# A nanobody against a Clostridium acyl carrier protein

The surface this nanobody covers on its target, an acyl carrier protein from Clostridium, is a patchwork of short helices and loops. Aromatic rings, a proline and a methionine lie beside two acidic residues and a stretch rich in hydrogen-bonding groups.

Target sequence: MNINEYNRFIKIIKEKLPPNFNNLEIKKYFTLSEDLMINSILFYSLLIDIEKNFNITFENVTMDADEYRTVGDLAQYITQLLEEEKSGVK

Starting nanobody: QVQLVESGGGVVQPGRSLRLSCAASGSISRVRLMGWYRQAPGKQRELVASILLRYGVTNYADSVKGRFTISRDNSKNTMYLQMNSLKPEDTAVYYCYALKLLLSSYTEQPYIVYWGQGTQVTVSS

Predicted structure:
């Protein structure tokens, strides 16, 4: 994921956060559920918004924040999907 | 329930320092974020500083960065705001807040916000 893609990803995450997180720098090691307070309902909403923004599909993925524990884990998975699209591997 | 009690406010001259305290009690085990907001007369509440308790990661409003320091003690149930080089524009009621993570993963809002009563800080000559 290049810097522009990563910034778009972080912006989508920030839109799900409480206003009390305003200006907080999002670290890759933050957990989605406990640190960023993204529960299962918000996690589904987050995934949908990512799919629309990046034109990707989360196939055969458990829709539980616990499977993608951290911001970094989710970013890595998105990067893999984007690389697969570029290489034509599906 | 979470109870937050602020202290340490007062009247000081410009350039001086104050230290605010926020004592938290009650069901605090799932409190993940704490911090300070302030409200000057006729203005909306604005974020001053926050601390993510698990890692001690802090965040500051640009207007206070370098002058204010948020911290907590080893017991993790008292938070402080060290306010140095105070200016007249820092005059406000300062509110401690806490975000407590709810146990259920399926609630429409995943947290509850708790507020303290506020403590007045007045910076004037």
């Amino acid at each position: 994921m290049n810097i522009n893609e990563y910034n778009r990803f972080i912006k989508i995450i920030k839109e799900k956060l409480p206003p009390n997180f305003n200006n907080l720098e999002i670290k890759k090691y933050f957990t989605l559920s406990e640190d960023l307070m993204i529960n299962s309902i918000l996690f589904y909403s987050l995934l949908i918004d990512i799919e629309k923004n990046f034109n990707i599909t989360f196939e055969n993925v458990t829709m539980d924040a616990d499977e993608y524990r951290t911001v970094g884990d989710l970013a890595q998975y998105i990067t893999q999907l984007l690389e697969e699209e570029k290489s034509g591997v599906k | 329930q979470v109870q937050l009690v602020e202290s340490g406010g007062g009247v000081v001259q410009p350039g001086r320092s104050l230290r605010l305290s926020c004592a938290a009690s009650g069901s605090i085990s799932r409190v993940r974020l704490m911090g300070w907001y302030r409200q000057a007369p006729g203005k909306q509440r604005e974020l001053v500083a926050s601390i993510l308790l698990r890692y001690g990661v802090t965040n500051y409003a640009d207007s206070v960065k370098g002058r204010f320091t948020i911290s907590r003690d080893n017991s993790k149930n008292t938070m402080y705001l060290q306010m140095n080089s105070l200016k007249p524009e820092d005059t406000a009621v300062y509110y401690c807040y806490a975000l407590k993570l709810l146990l259920s993963s399926y609630t429409e809002q995943p947290y509850i916000v708790y507020w303290g009563q506020g403590t007045q800080v007045t910076v004037s000559s």

Residues are numbered sequentially along each chain, with no antibody numbering scheme. All structures and outcomes here come from computer prediction, and none from experiment.

At the start, the binder's CDR1 lies against target N20, F21 and M37. CDR2 covers target Y29, F30 and the acidic pair E34 and D35, while CDR3 reaches from target P18 across M37 to the stretch from N39 to L42. Each round changes the binder and compares it with the reference, the best design so far.

## 1. L33F + Y55V

With L33F + Y55V, the design ranks higher and becomes the reference. In CDR1, F33 packs against target N20 and F21 as leucine did, but offers a broader, aromatic face. In CDR2, V55 keeps the tyrosine's contacts with target Y29 and F30 and gives up its hydrogen bond to D35, against which binder L52 and R54 now pack. That bond appears dispensable, though either change could account for the gain.

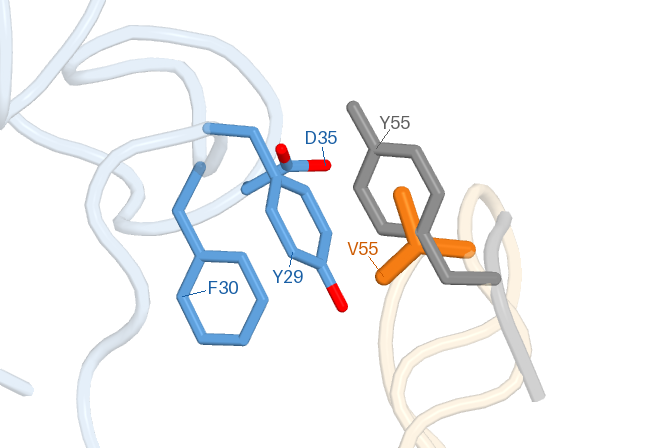
Y55V beside target Y29, F30 and D35, with the old side chain gray, the new one orange and target residues blue. Each close-up shows one of several predicted models, with close polar atoms joined by dashes; the text counts only contacts that most of the models share.

## 2. F33S + P110L

F33S + P110L brings a large predicted loss, and the model cannot place the binder with confidence. Serine lacks the ring that covered target N20 and F21. In CDR3, leucine replaces a proline that rested on target N39 and L42 and may have stiffened the loop. Either could be responsible.

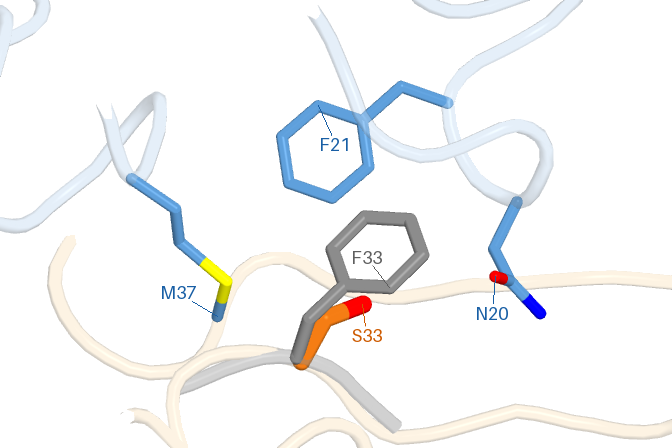
F33S, overlaid on the reference pose, with target N20, F21 and M37.

## 3. L101K

Predicted affinity is higher with L101K, which is carried forward. The CDR3 leucine lay against target E34 and M37. Lysine keeps both contacts, reaches target S33 and forms a salt bridge with E34. Binder R32 also gains a salt bridge to E34 and a hydrogen bond to its backbone. Lysine probably suits this spot because its carbon chain can pack like a nonpolar residue while its charged tip meets the acid.

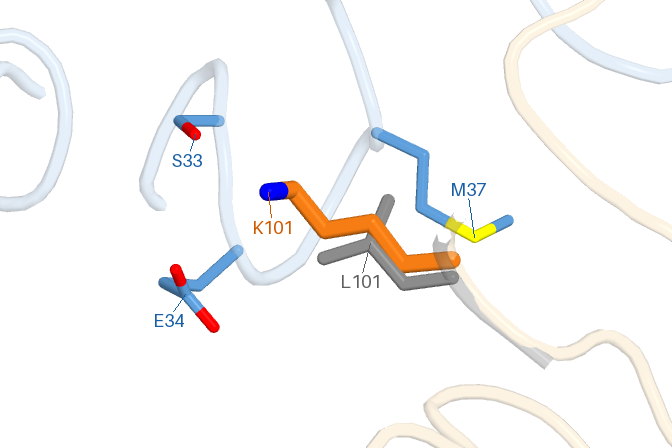
L101K with target S33, E34 and M37.

## 4. L99R + Y111K

The L99R + Y111K variant ranks far lower, with no reliable docked arrangement. Both positions belong to CDR3: L99 touched target P18, N20, F21 and M37, and Y111 shared P18 and M37. Two positive charges on this largely nonpolar patch would be costly to shield from water, a plausible cause of the loss.

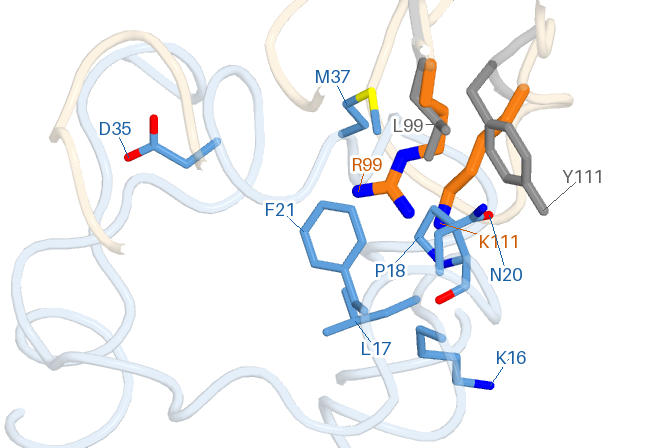
L99R + Y111K, overlaid on the reference pose, near target P18, N20, F21 and M37.

## 5. V55A + S104G

Predicted binding is reduced by V55A + S104G. Alanine still touches target F30 but no longer reaches Y29, and neighboring binder R54 loses its hydrogen bond to the Y29 backbone. In CDR3, G104 keeps the serine's backbone hydrogen bond to target N39. The contacts point toward thinner packing at position 55, although glycine could also loosen the loop.

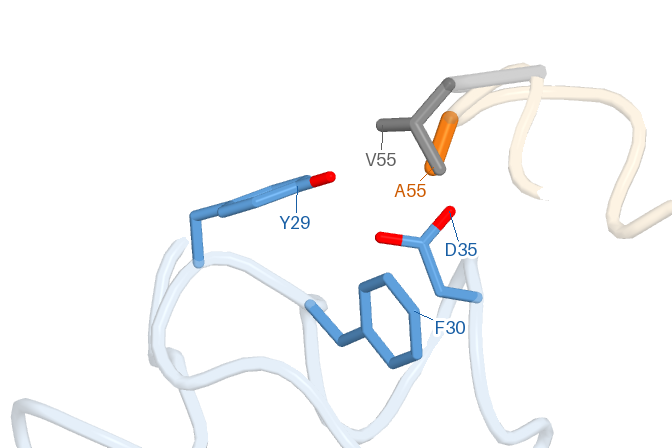
V55A with target Y29, F30 and D35.

## 6. L99F

L99F makes the design less likely to bind, by the model. Phenylalanine retains target P18, N20 and M37 but loses F21, and a new backbone hydrogen bond from binder S105 to target N39 does not compensate. Both side chains are nonpolar, so shape is the likely issue: a flat ring may fit this space less well than branched leucine.

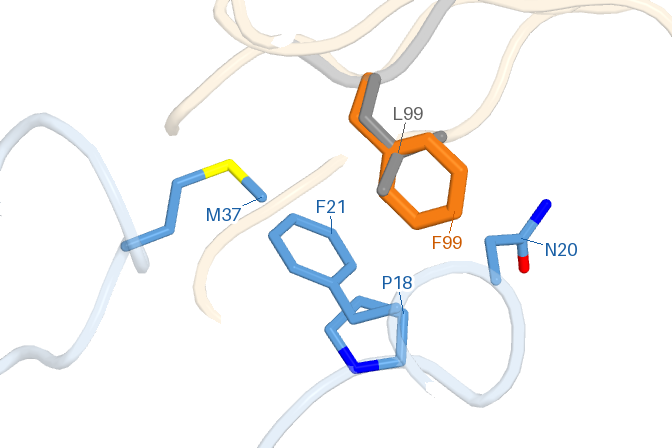
L99F among target P18, N20, F21 and M37.

## 7. L52G + P110W

For L52G + P110W, predicted affinity is much lower and the binder's placement is uncertain. Glycine removes the CDR2 side chain that packed against target F30 and D35. Tryptophan puts a bulky ring where compact proline met target N39 and L42. A cavity at one site or crowding at the other could explain the result.

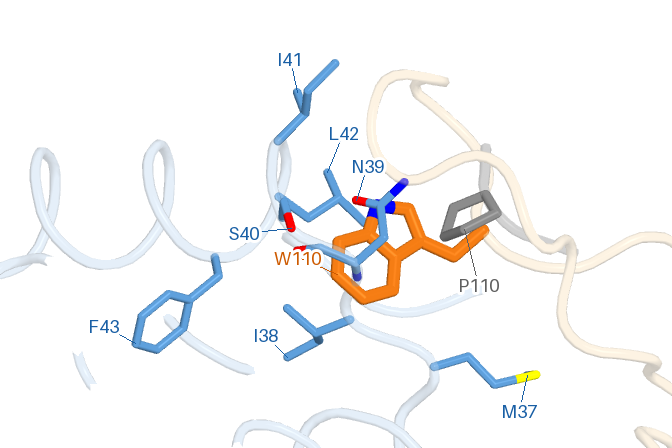
P110W, overlaid on the reference pose, with target M37 through F43.

## 8. R54K + Y111K

R54K + Y111K ranks far below the reference and yields no trustworthy complex. In CDR2, R54 formed a salt bridge with target D35 and a hydrogen bond to the Y29 backbone. Lysine keeps the charge but has fewer hydrogen-bond donors. However, this variant shares Y111K with round 4, so the loss need not come from position 54.

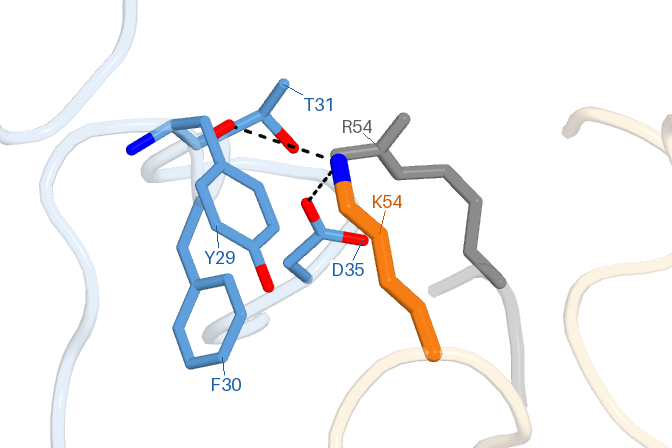
R54K with target Y29, F30, T31 and D35.

## 9. Y111K

On its own, Y111K causes a large predicted loss, again without a dependable pose. The tyrosine lay against target P18 and M37, nonpolar partners that suit a ring and offer nothing to balance lysine's charge. This change could account for rounds 4 and 8 by itself, so those rounds say little about L99R or R54K.

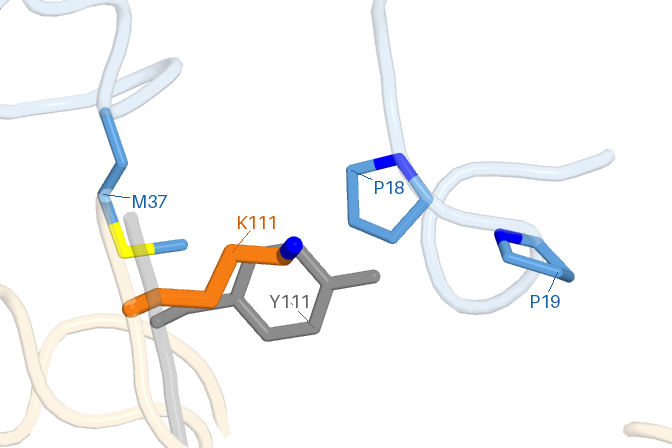
Y111K with target P18, P19 and M37.

## 10. Y97L + S105Q

Predicted binding is greatly improved by Y97L + S105Q, and this becomes the reference. In CDR3, Q105 keeps the serine's backbone hydrogen bond with target I41. It also packs against target S40 and hydrogen-bonds to both its side chain and its backbone, plausibly thanks to glutamine's longer reach and amide tip.

L97, also in CDR3, only grazes target N20, where tyrosine packed, and binder L52 now reaches target F21. The new hydrogen bonds are an attractive explanation, but removing the tyrosine's bulk may also help the binder settle.

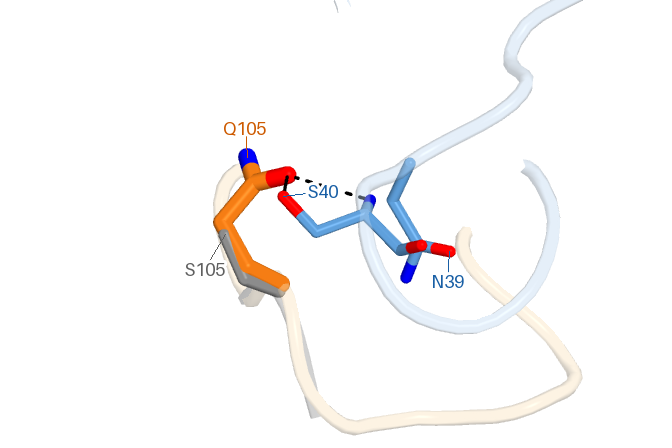
S105Q with target N39 and S40.

## 11. L97Y + Q105L

With L97Y + Q105L, the design ranks much lower. L105 makes backbone hydrogen bonds to target N39 and I41, but its side chain cannot hydrogen-bond, and the contacts with S40 disappear. Y97 packs against target N20 again, while binder L52 loses target F21. Both features of the previous gain are undone together, so their shares remain unknown.

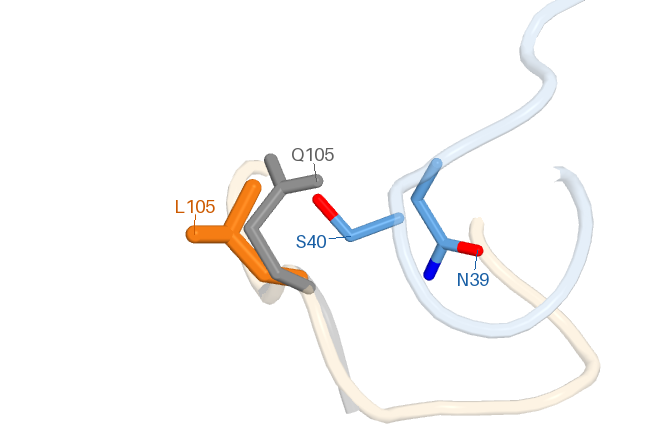
Q105L with target N39 and S40.

## 12. L99R + P110D

L99R + P110D is far less likely to bind, by the model, which finds no convincing pose. Arginine brings charge to the leucine's site among target P18, N20, F21 and M37, and aspartate brings charge to the proline's site beside N39 and L42. Neither set of neighbors offers an opposite charge, so both changes are suspect.

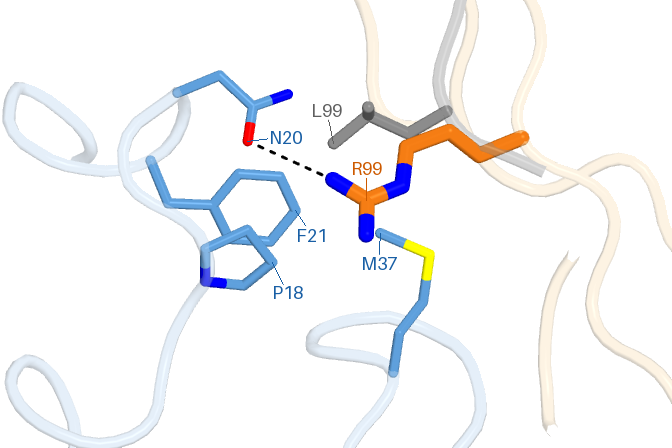
L99R among target P18, N20, F21 and M37.

## 13. F33Y + L99H

Predicted affinity is lower for F33Y + L99H. Y33 stays against target F21 and hydrogen-bonds to N20. H99 holds target P18 and M37 but loses N20 and F21. As in round 6, a ring at position 99 covers less of the patch than leucine, which may outweigh the new bond, though the tyrosine could carry its own cost.

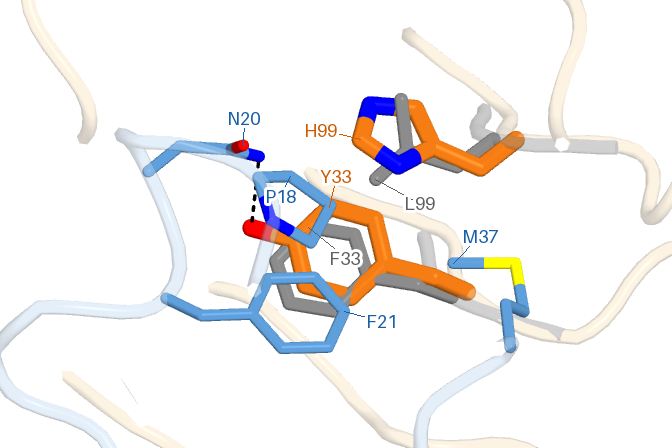
F33Y + L99H with target P18, N20, F21 and M37.

## 14. F33M + L52I

The result of F33M + L52I is a large predicted loss. Neither new residue keeps a consistent contact with the target, whereas F33 covered target N20 and F21, and L52 covered F21, F30 and D35. Binder R32 also loses its hydrogen bond to the target E34 backbone. Both replacements are nonpolar, suggesting that shape matters at one or both positions.

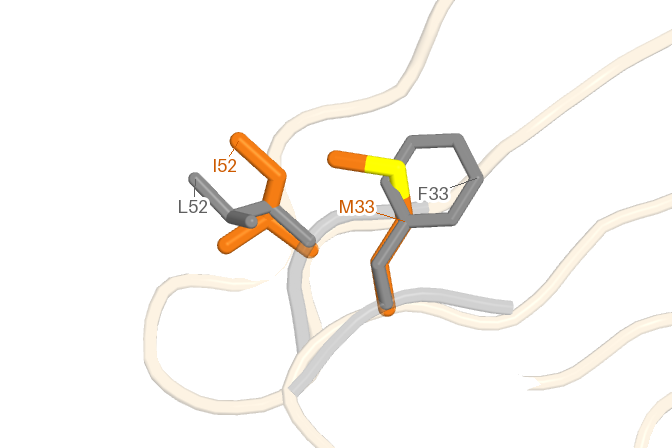
F33M + L52I, with the reference binder overlaid on the new pose and no target residue near enough to draw.

## 15. L52Y

L52Y ranks far lower, and no pose emerges with confidence. The leucine sat among target F21, F30 and D35, where tyrosine may simply be too large. Glycine and isoleucine also appeared in much poorer designs, so a close fit to leucine is plausible, although only tyrosine is tested alone.

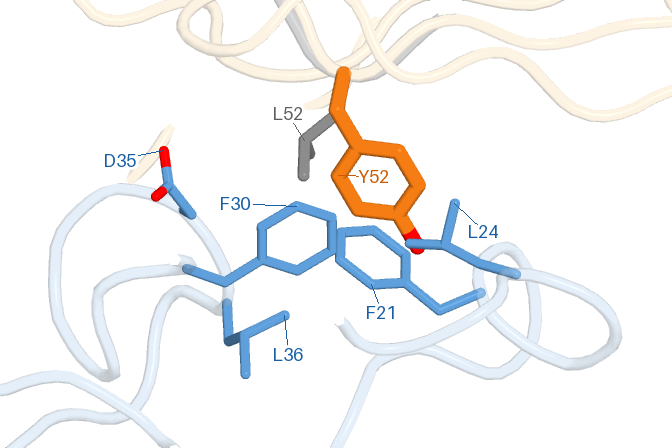
L52Y, overlaid on the reference pose, with target F21, L24, F30, D35 and L36.

## 16. F33L + L97Y

Restoring two starting residues, F33L + L97Y, reduces predicted binding. L33 still touches target N20 and F21, and Y97 regains its packing against N20. Yet framework Y37 of the binder loses its hydrogen bond to target N20, and binder L99 loses target F21. Since Q105 remains, at least one of F33 and L97 evidently contributes, perhaps by seating its neighbors better.

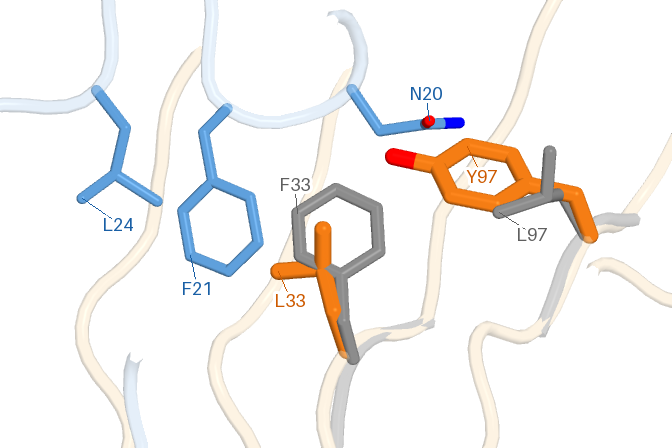
F33L + L97Y with target N20, F21 and L24.

## 17. R32N + L99D

Predicted affinity falls sharply with R32N + L99D. In CDR1, N32 keeps the hydrogen bond to the target E34 backbone but loses arginine's salt bridge and its packing against E34 and M37. Binder K101 loses its salt bridge to E34 too. D99 hydrogen-bonds to target N20 but gives up P18 and F21. The design probably suffers from lost charge pairing, lost nonpolar packing, or both.

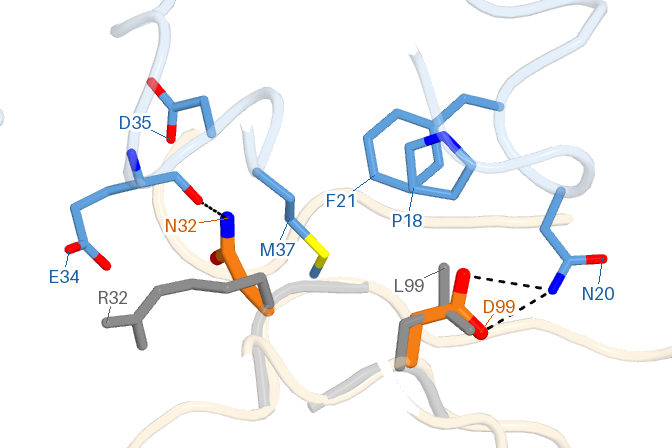
R32N + L99D with target P18, N20, F21, E34, D35 and M37.

## 18. N59Y + L97V

N59Y + L97V leaves predicted binding essentially unchanged, and the reference stays. In CDR2, Y59 touches target N23 but loses the asparagine's contact with L24. V97, like leucine, only skims target N20. Both positions seem to allow some variation, unless the two effects cancel.

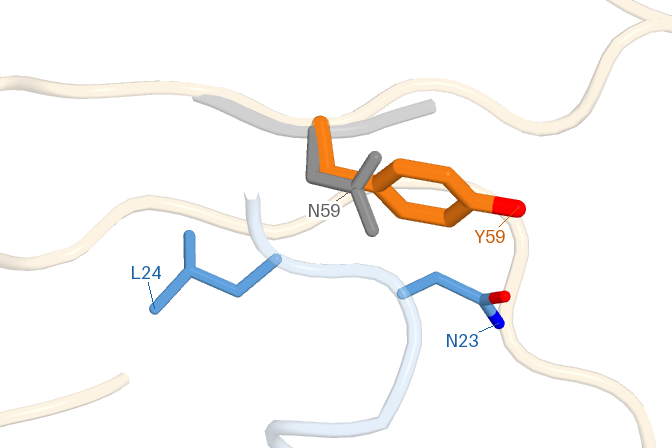
N59Y with target N23 and L24.

## What this target wants from a binder

The best design comes from round 10 and carries L33F + Y55V + Y97L + L101K + S105Q. It ranks far higher than the start, and its interface is predicted with confidence.

Final nanobody: QVQLVESGGGVVQPGRSLRLSCAASGSISRVRFMGWYRQAPGKQRELVASILLRVGVTNYADSVKGRFTISRDNSKNTMYLQMNSLKPEDTAVYYCLALKKLLSQYTEQPYIVYWGQGTQVTVSS

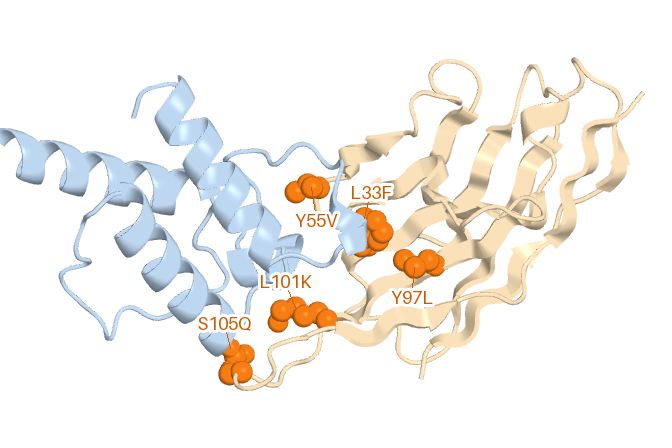
The final complex, target pale blue and binder pale orange, with side chains that differ from the start as orange spheres.

The predictions favor closely fitted packing over target P18, F21, F30 and M37. Leucine at binder positions 52 and 99 and tyrosine at 111 have the clearest support, because single changes at each rank lower. F33, V55 and P110 accompany them in the best design, though none is tested alone, and leucine or valine at 97 seems sufficient.

Around this core, the model favors positive side chains facing the acids: binder K101 and R32 at target E34, and R54 at D35. Only K101 is isolated as a gain. At position 105, it appears to prefer a polar side chain, such as glutamine, long enough to hydrogen-bond with target S40.

The predictions argue against charge on the nonpolar patch around target P18 and M37, and against rings in place of the leucines at binder positions 52 and 99. They also caution against trading away fitted packing for an extra hydrogen bond.